Recognition of YbeY by a designed nanobody

The starting design is a 123-residue nanobody modelled against YbeY, an endoribonuclease from Pseudomonadota. It sits with all three complementarity-determining regions (CDRs) and part of its framework against a helix and the neighbouring strands and loops. All structures and outcomes here come from computation, not from measurements of binding.

Target sequence: MIALEIEAEDPRWDAVPDRDGLLQRAADAALAVLPQDTKTDLAATVLLADDEAVRELNRGWRGQDKPTNVLSFPSPDMPSAPGRPRHLGEIALAYETVAREAEAEGKTTADHAAHLVVHAVLHLFGHDHLEEGEAEAMERLEVQALARLGIADPYGPAA

Starting nanobody: EVQLVESGGGLVQPGRSLTLSCAASGFTVSDYPMGWYRQAPGKQRELVAAIHSRLAIYADSVKGRFTISRDNAKNSIYLQMNSLRPEDTALYYCAINKYGNYEKWLNGELDYWGQGTQVTVSS

Predicted complex (target, then binder):
């Protein structure tokens, strides 16, 4: 199980139906498709922001002054105290880019945001296990996770 | 010339609080990620907390107990350490990575750091 702590900085994110519930289910679905020991409780933080905030984070922390839809920052490795969840890291989403991509791909902002959270959780948790893997393996896990949410395959034939 | 000067360390009892300060010169603290590392005797240096823009990153072992903050007017960062435990005993370093590389932050591959300030948590 993974608990999301969600902070919204841009009010446009309020328009996503059942926003926090959807994103929580997306994170749980991502975890469910990973080979993992289920005894560890997990946590992550999601910052629902805008393009300007995400670009500034990308520039400062990654040295990349360019727009992006999602960023993830793995937590430093530290042993967790017994009975406390292990924090995987921080995720930031850029509203304008997410909305624009959703429109261009003929999907809702909600479905696209859910996909990006699945993607980010897979990267935060499964990164070390899949770093030798191929993009197709990551996409298959994403499709499996999204199917658990009832969200169509984002890599299927375009209309 | 980049210079980082840490202060505020000392000997404290478990459960008490300390505030560490880092005065920076030669650059503007808001322009770059800055943070705190610590190194206990016989252990590797590890990231404690770092801040830039809207994001503060914390090691899991200190999350909820420590708070990093920035004062742009004083060109300084701070580490508020609450509920201190003996495991927090270490030499604490203020650090900067001017070229923004998150993996280097995680690995402790930093451009600049100070001399450190000792924190000892003991009965």

Residues are numbered sequentially along each chain, not by an antibody scheme. Target Trp61 lies at the centre of the site, surrounded by binder Pro33 from CDR1, Ala50, His52, Leu55 and Ile57 from CDR2, and Tyr102 and Trp105 from CDR3. Farther out, binder Arg54 and Lys63 form salt bridges with target Glu9 and Glu90, respectively. This design serves as the baseline until a mutant outperforms it.

The first mutant, E103R, reverses the charge of a CDR3 glutamate that has no steady contact with the target. It underperforms the baseline in silico by a wide margin. No reliable pose emerges, and the starting contacts do not explain the loss.

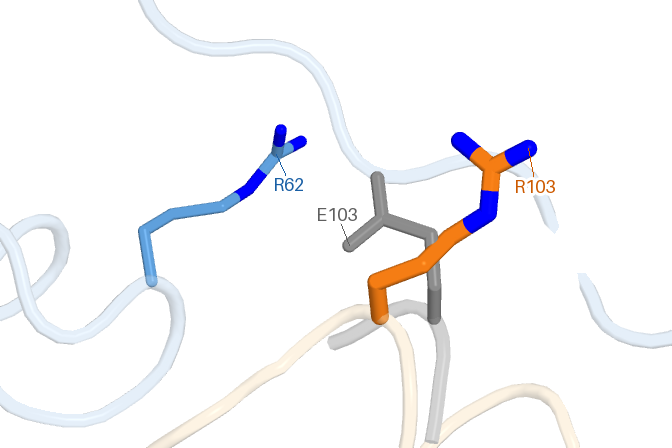
E103R is overlaid on the baseline pose near target Arg62, with the old side chain gray, the new one orange and the target blue. These views use one predicted model apiece and draw its polar contacts as dashes; the text goes by what most predictions agree on, which may be fewer bonds.

L55F+I57L+Y102P alters three neighbours of target Trp61. Binder Leu55 also touches target Leu57, Phe73 and Glu90, and binder Ile57 meets target Pro76. Binder Tyr102 lies against target Arg62, Phe73 and Pro74 and hydrogen-bonds to the backbones of Trp61 and Pro74. The mutant heavily underperforms in silico and cannot be placed with confidence. Proline lacks both the aromatic ring and a backbone NH, which makes it a plausible cause, though not an isolated one.

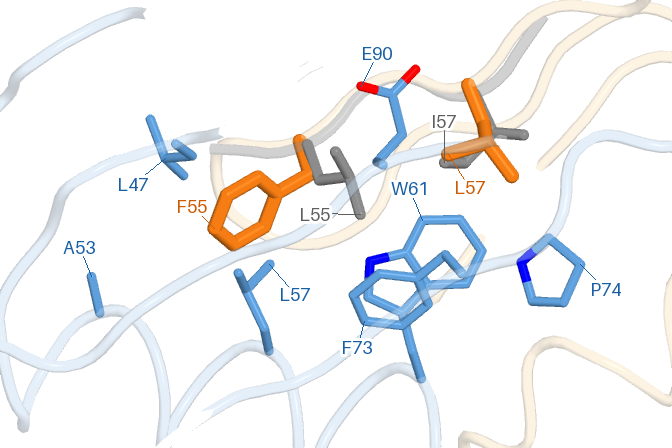
L55F and I57L are overlaid near target Leu57, Trp61, Phe73 and Glu90.

I51V+S53I changes CDR2, where Ile51 only grazes target Trp61 and Ser53 hydrogen-bonds to target Glu56. In silico the pair underperforms severely, leaving the pose uncertain. Isoleucine cannot replace a hydroxyl as a partner for a carboxylate, although the valine may also contribute.

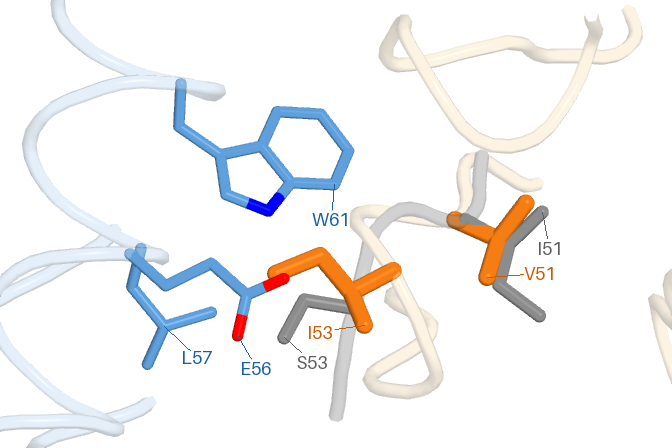
S53I and I51V are overlaid beside target Glu56, Leu57 and Trp61.

D31Y+I51G+Y102W enlarges the binder ring lying against target Trp61 and Pro74, removes the marginally contacting Ile51 side chain, and replaces CDR1 Asp31, which has no steady partner. The result underperforms greatly in silico, with no dependable pose. Tryptophan may not reproduce the tyrosine's hydrogen bond, and glycine may loosen the base of CDR2.

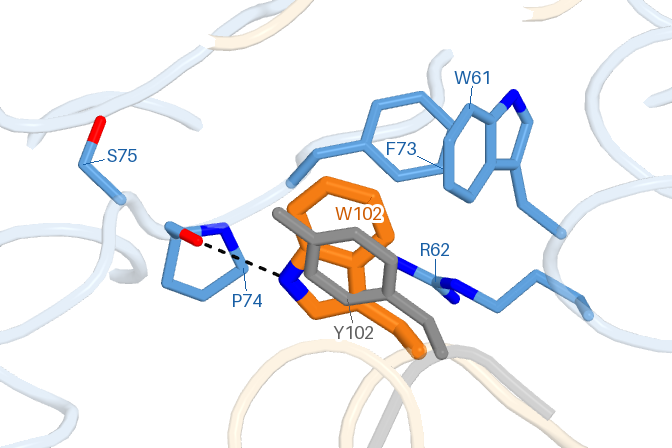
Y102W is shown with target Trp61, Arg62, Phe73 and Pro74.

P33H+A50Y+I57F puts aromatic rings at three binder positions that touch target Trp61, with Pro33 also meeting target Gly60 and Ile57 target Pro76. This combination underperforms sharply in silico. Its placement is unresolved, perhaps because the larger side chains crowd the space that the target's indole occupies.

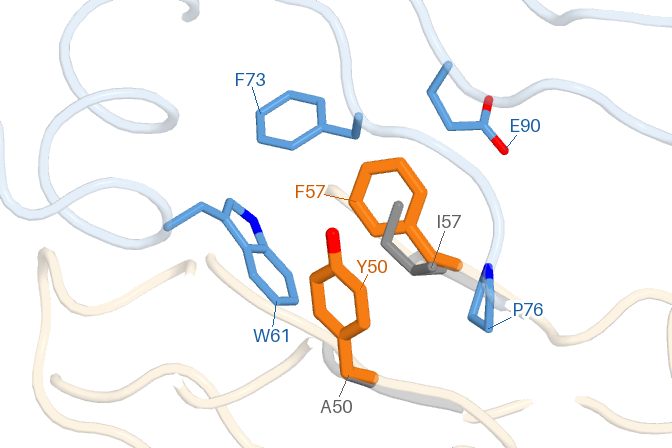
I57F and A50Y are overlaid near target Trp61, Phe73 and Pro76.

S53T+R54T+Y102A replaces the binder's polar partners for target Glu56, Glu9 and the Pro74 backbone. It underperforms by a large margin in silico and yields no trustworthy pose. Losing either the arginine's charge or the tyrosine's ring could be costly, and the effects cannot be separated.

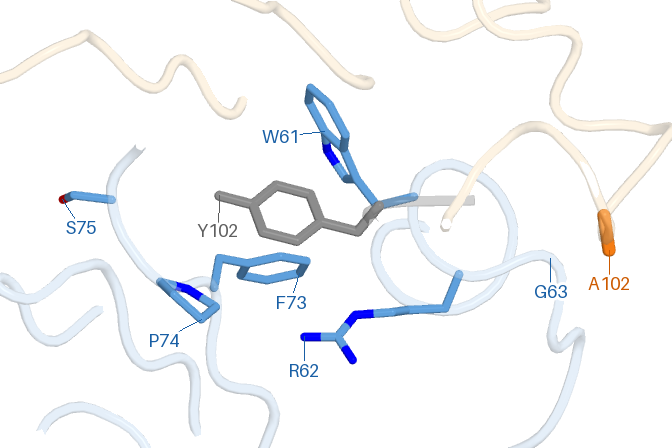
Y102A is overlaid among target Trp61, Arg62, Phe73 and Pro74.

Y102F removes only the hydroxyl of binder Tyr102, the group that bonds to the backbone of target Pro74. In silico the mutant underperforms drastically, and its pose is in doubt. Since phenylalanine retains the ring and the backbone NH, the hydroxyl appears to be an important anchor, probably fixing the ring's position through a directional bond.

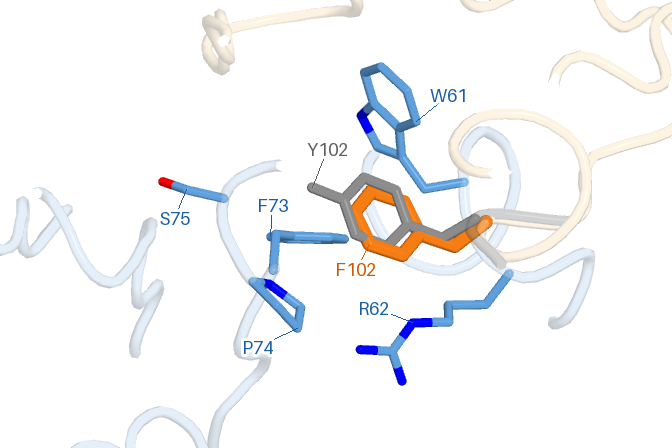
Y102F is shown beside target Trp61, Phe73, Pro74 and Ser75.

Y99K exchanges a CDR3 tyrosine that just brushes target Gly63 for a lysine. It outperforms the starting design in silico and becomes the baseline. Lys99 has no steady target contact, but binder Asp31 gains a backbone hydrogen bond with target Arg59, while binder Tyr102 loses its packing against target Arg62. The benefit is probably indirect, through a small adjustment of the loops.

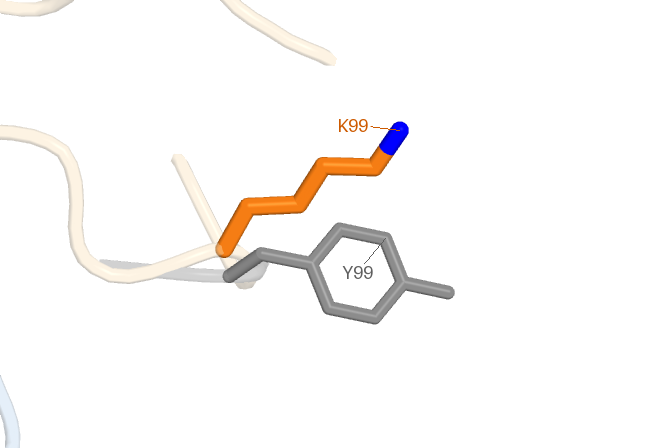
Y99K is shown with no target residue close enough to draw.

G100R+N101P alters the next two CDR3 residues. Gly100 pairs backbone to backbone with target Gly63, and Asn101 lightly touches target Trp61. The mutant strongly underperforms the new baseline in silico, without a settled pose. Replacing flexible glycine and adding rigid proline may prevent the loop shape that this pairing needs.

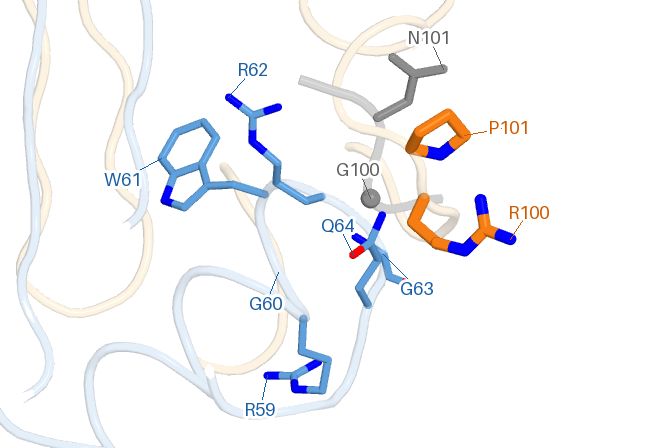
G100R and N101P are overlaid along target Arg59 through Gln64.

R54S+L55A shortens two CDR2 side chains, the arginine paired with target Glu9 and the leucine resting on target Trp61 and Phe73. It underperforms markedly in silico, and no convincing complex forms. The likely cost is a salt bridge and some hydrophobic burial, in unknown proportions.

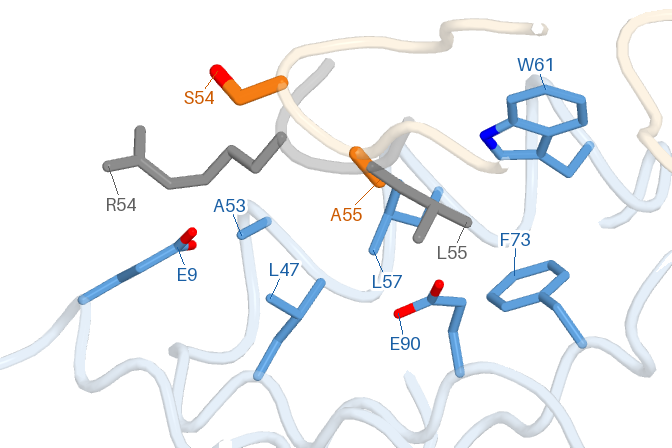
L55A and R54S are overlaid near target Glu9, Leu57, Trp61 and Phe73.

Y102P, now on its own, replaces the binder tyrosine that contacts target Trp61, Phe73 and Pro74. The mutant underperforms severely in silico and has no reliable placement. Proline can donate neither a backbone nor a side-chain hydrogen bond, and it offers much less packing surface, which together probably explain the result.

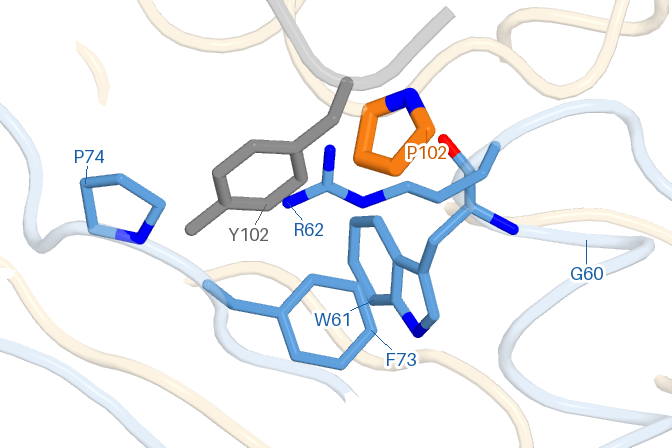
Y102P is overlaid beside target Trp61, Phe73 and Pro74.

In I57Y+E103R, the outgoing binder isoleucine rests against target Trp61, and the glutamate by now grazes target His127. In silico this pair underperforms by a wide margin, with its pose undetermined. E103R alone has a similar effect on the starting design, so little can be concluded about the tyrosine.

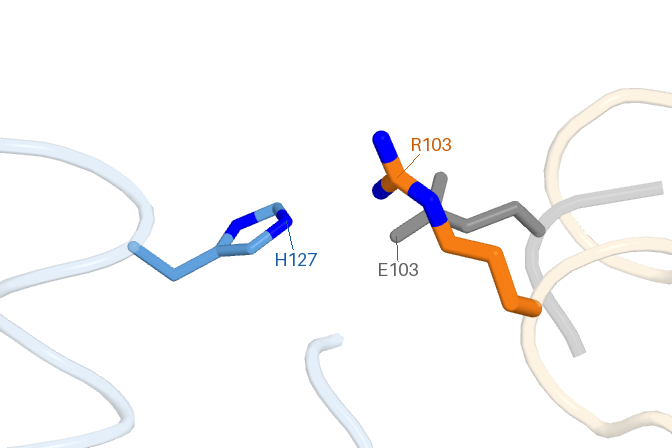
E103R is overlaid next to target His127.

D31H+I57D+Y102L changes the binder aspartate bonded to target Arg59 and two side chains that cover target Trp61. It underperforms heavily in silico, and the new contacts cannot be assigned. Leucine lacks the tyrosine's hydroxyl, and a carboxylate beside the indole would be costly to strip of water, so either may be responsible.

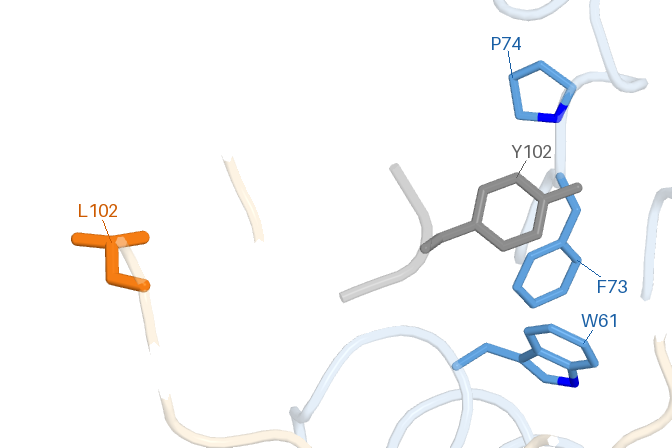
Y102L is overlaid against target Trp61, Phe73 and Pro74.

S53D+R54Y replaces the CDR2 partners of target Glu56 and Glu9. The mutant underperforms greatly in silico and finds no clear pose. Adding a negative charge while removing a positive one probably suits this acidic patch poorly.

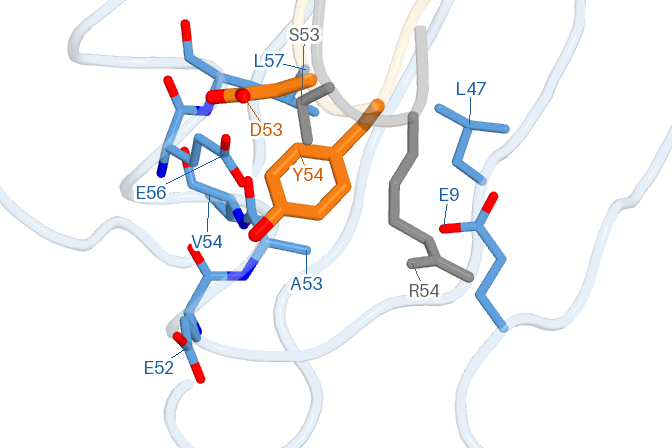
R54Y and S53D are overlaid near target Glu9, Glu52 and Glu56.

H52F+K99E+N107S combines mutations in two loops. Binder His52 lies on target Gly60 and Trp61 and, in the current baseline, hydrogen-bonds to the backbone of target Glu56. Binder Lys99 and Asn107 have no steady partners. The mutant outperforms in silico, and all three mutations are carried forward. Phe52 gives up the hydrogen bond but spreads across target Glu56, Leu57, Gly60 and Trp61. Binder Arg54 gains packing against target Leu47 and Ala53, while binder Leu55 loses touch with target Leu57. Broader nonpolar cover of the helix is a plausible reason, though Glu99 and Ser107, still without steady contacts, could help indirectly.

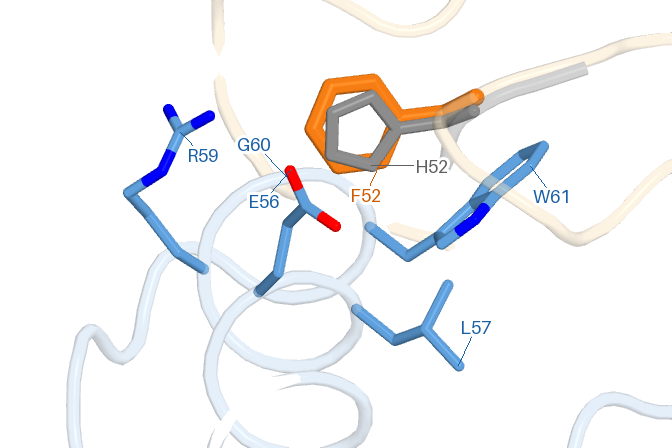
H52F is shown with target Glu56, Leu57, Gly60 and Trp61.

L55F enlarges the CDR2 leucine that sits against target Trp61, Phe73 and Glu90. It underperforms the baseline in silico, plainly but not drastically. Phe55 keeps those neighbours and also reaches target Leu47, Leu57 and Ala92. More contact need not mean a better fit, and the rigid ring may strain a recess that leucine fills comfortably.

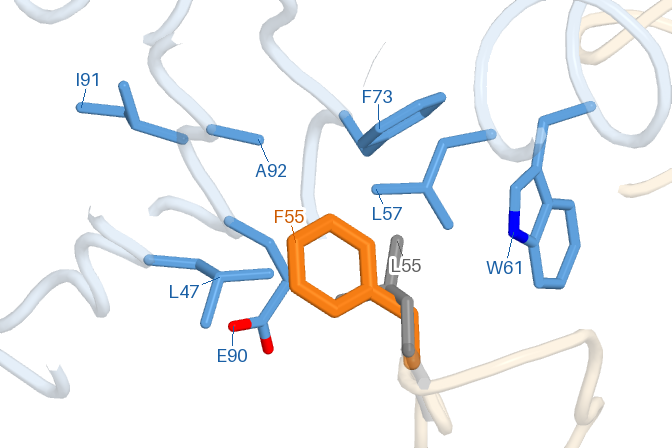
L55F is shown among target Leu47, Leu57, Trp61, Phe73, Glu90 and Ala92.

P33T+S53G+R54N replaces the binder proline on target Gly60 and Trp61, the serine bonded to target Glu56, and the arginine that now forms salt bridges with both Glu9 and Glu56 of the target. In silico it underperforms sharply, with no credible pose. Weaker pairing with the acidic patch is a likely cause, and losing the proline may add to it.

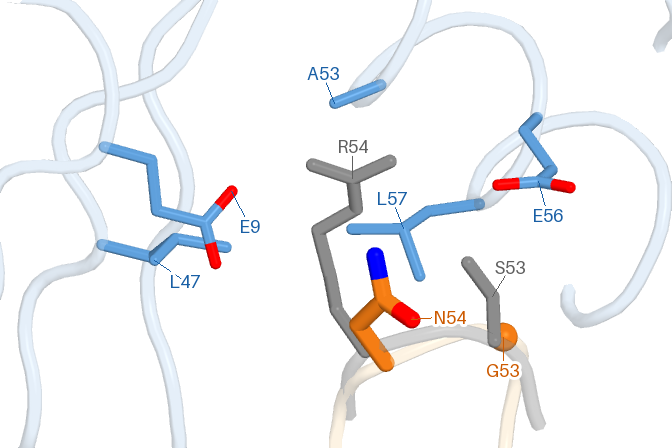
R54N and S53G are overlaid near target Glu9, Ala53 and Glu56.

N97D+N101D turns two CDR3 amides into carboxylates of similar size. Asn97 has no steady target contact, and Asn101 only skims target Trp61. The mutant outperforms in silico and becomes the baseline. Asp97 just reaches target Gly60, and Asp101 remains marginal at Trp61. These contacts do not explain the gain, which may reflect loop shape or longer-range electrostatics.

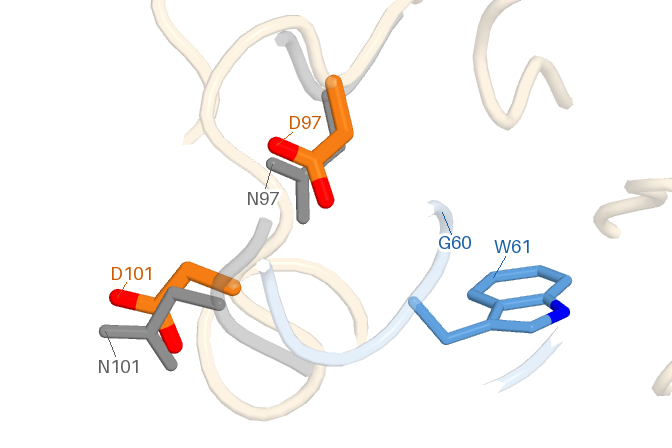
N101D and N97D are shown near target Gly60 and Trp61.

The best design overall is this one, which carries H52F+N97D+Y99E+N101D+N107S relative to the start. It far outperforms the starting design in silico, and its interface is predicted with moderate confidence.

Final nanobody: EVQLVESGGGLVQPGRSLTLSCAASGFTVSDYPMGWYRQAPGKQRELVAAIFSRLAIYADSVKGRFTISRDNAKNSIYLQMNSLRPEDTALYYCAIDKEGDYEKWLSGELDYWGQGTQVTVSS

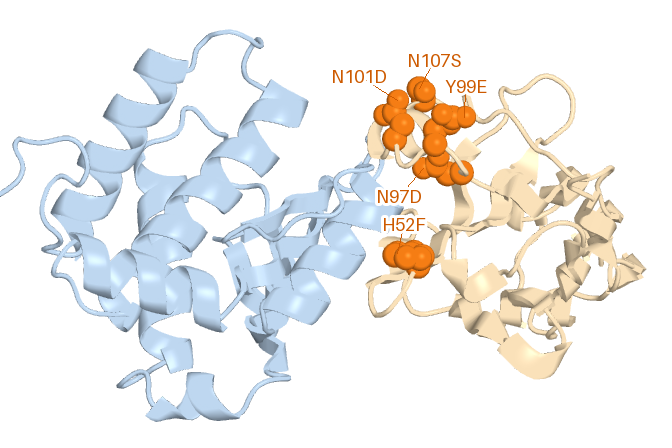
The final complex is shown with the target pale blue, the binder pale orange and the side chains that differ from the start as orange spheres.

The predictions favor a binder that encloses target Trp61 without crowding it. In the best design, binder Pro33, Ala50, Phe52, Leu55, Tyr102 and Trp105 supply that enclosure, while binder Leu47 and Leu106 cover target Pro76. Single mutations give the firmest guidance. Binder position 102 prefers tyrosine, apparently for its hydroxyl as well as its packing, and position 55 prefers leucine to phenylalanine. At position 103, glutamate, which ends up hydrogen-bonded to target His127, is strongly favored over arginine.

Combined mutations suggest, less firmly, keeping binder Ser53 and Arg54 opposite target Glu56 and Glu9, and binder Gly100 for backbone pairing with target Gly63. The predictions accommodate phenylalanine at binder position 52 and acidic residues at 97, 99 and 101, where direct contact is slight or absent. They disfavor mutants that put proline at 101 or 102, make CDR2 more acidic, or add several bulky rings around the target's tryptophan at once.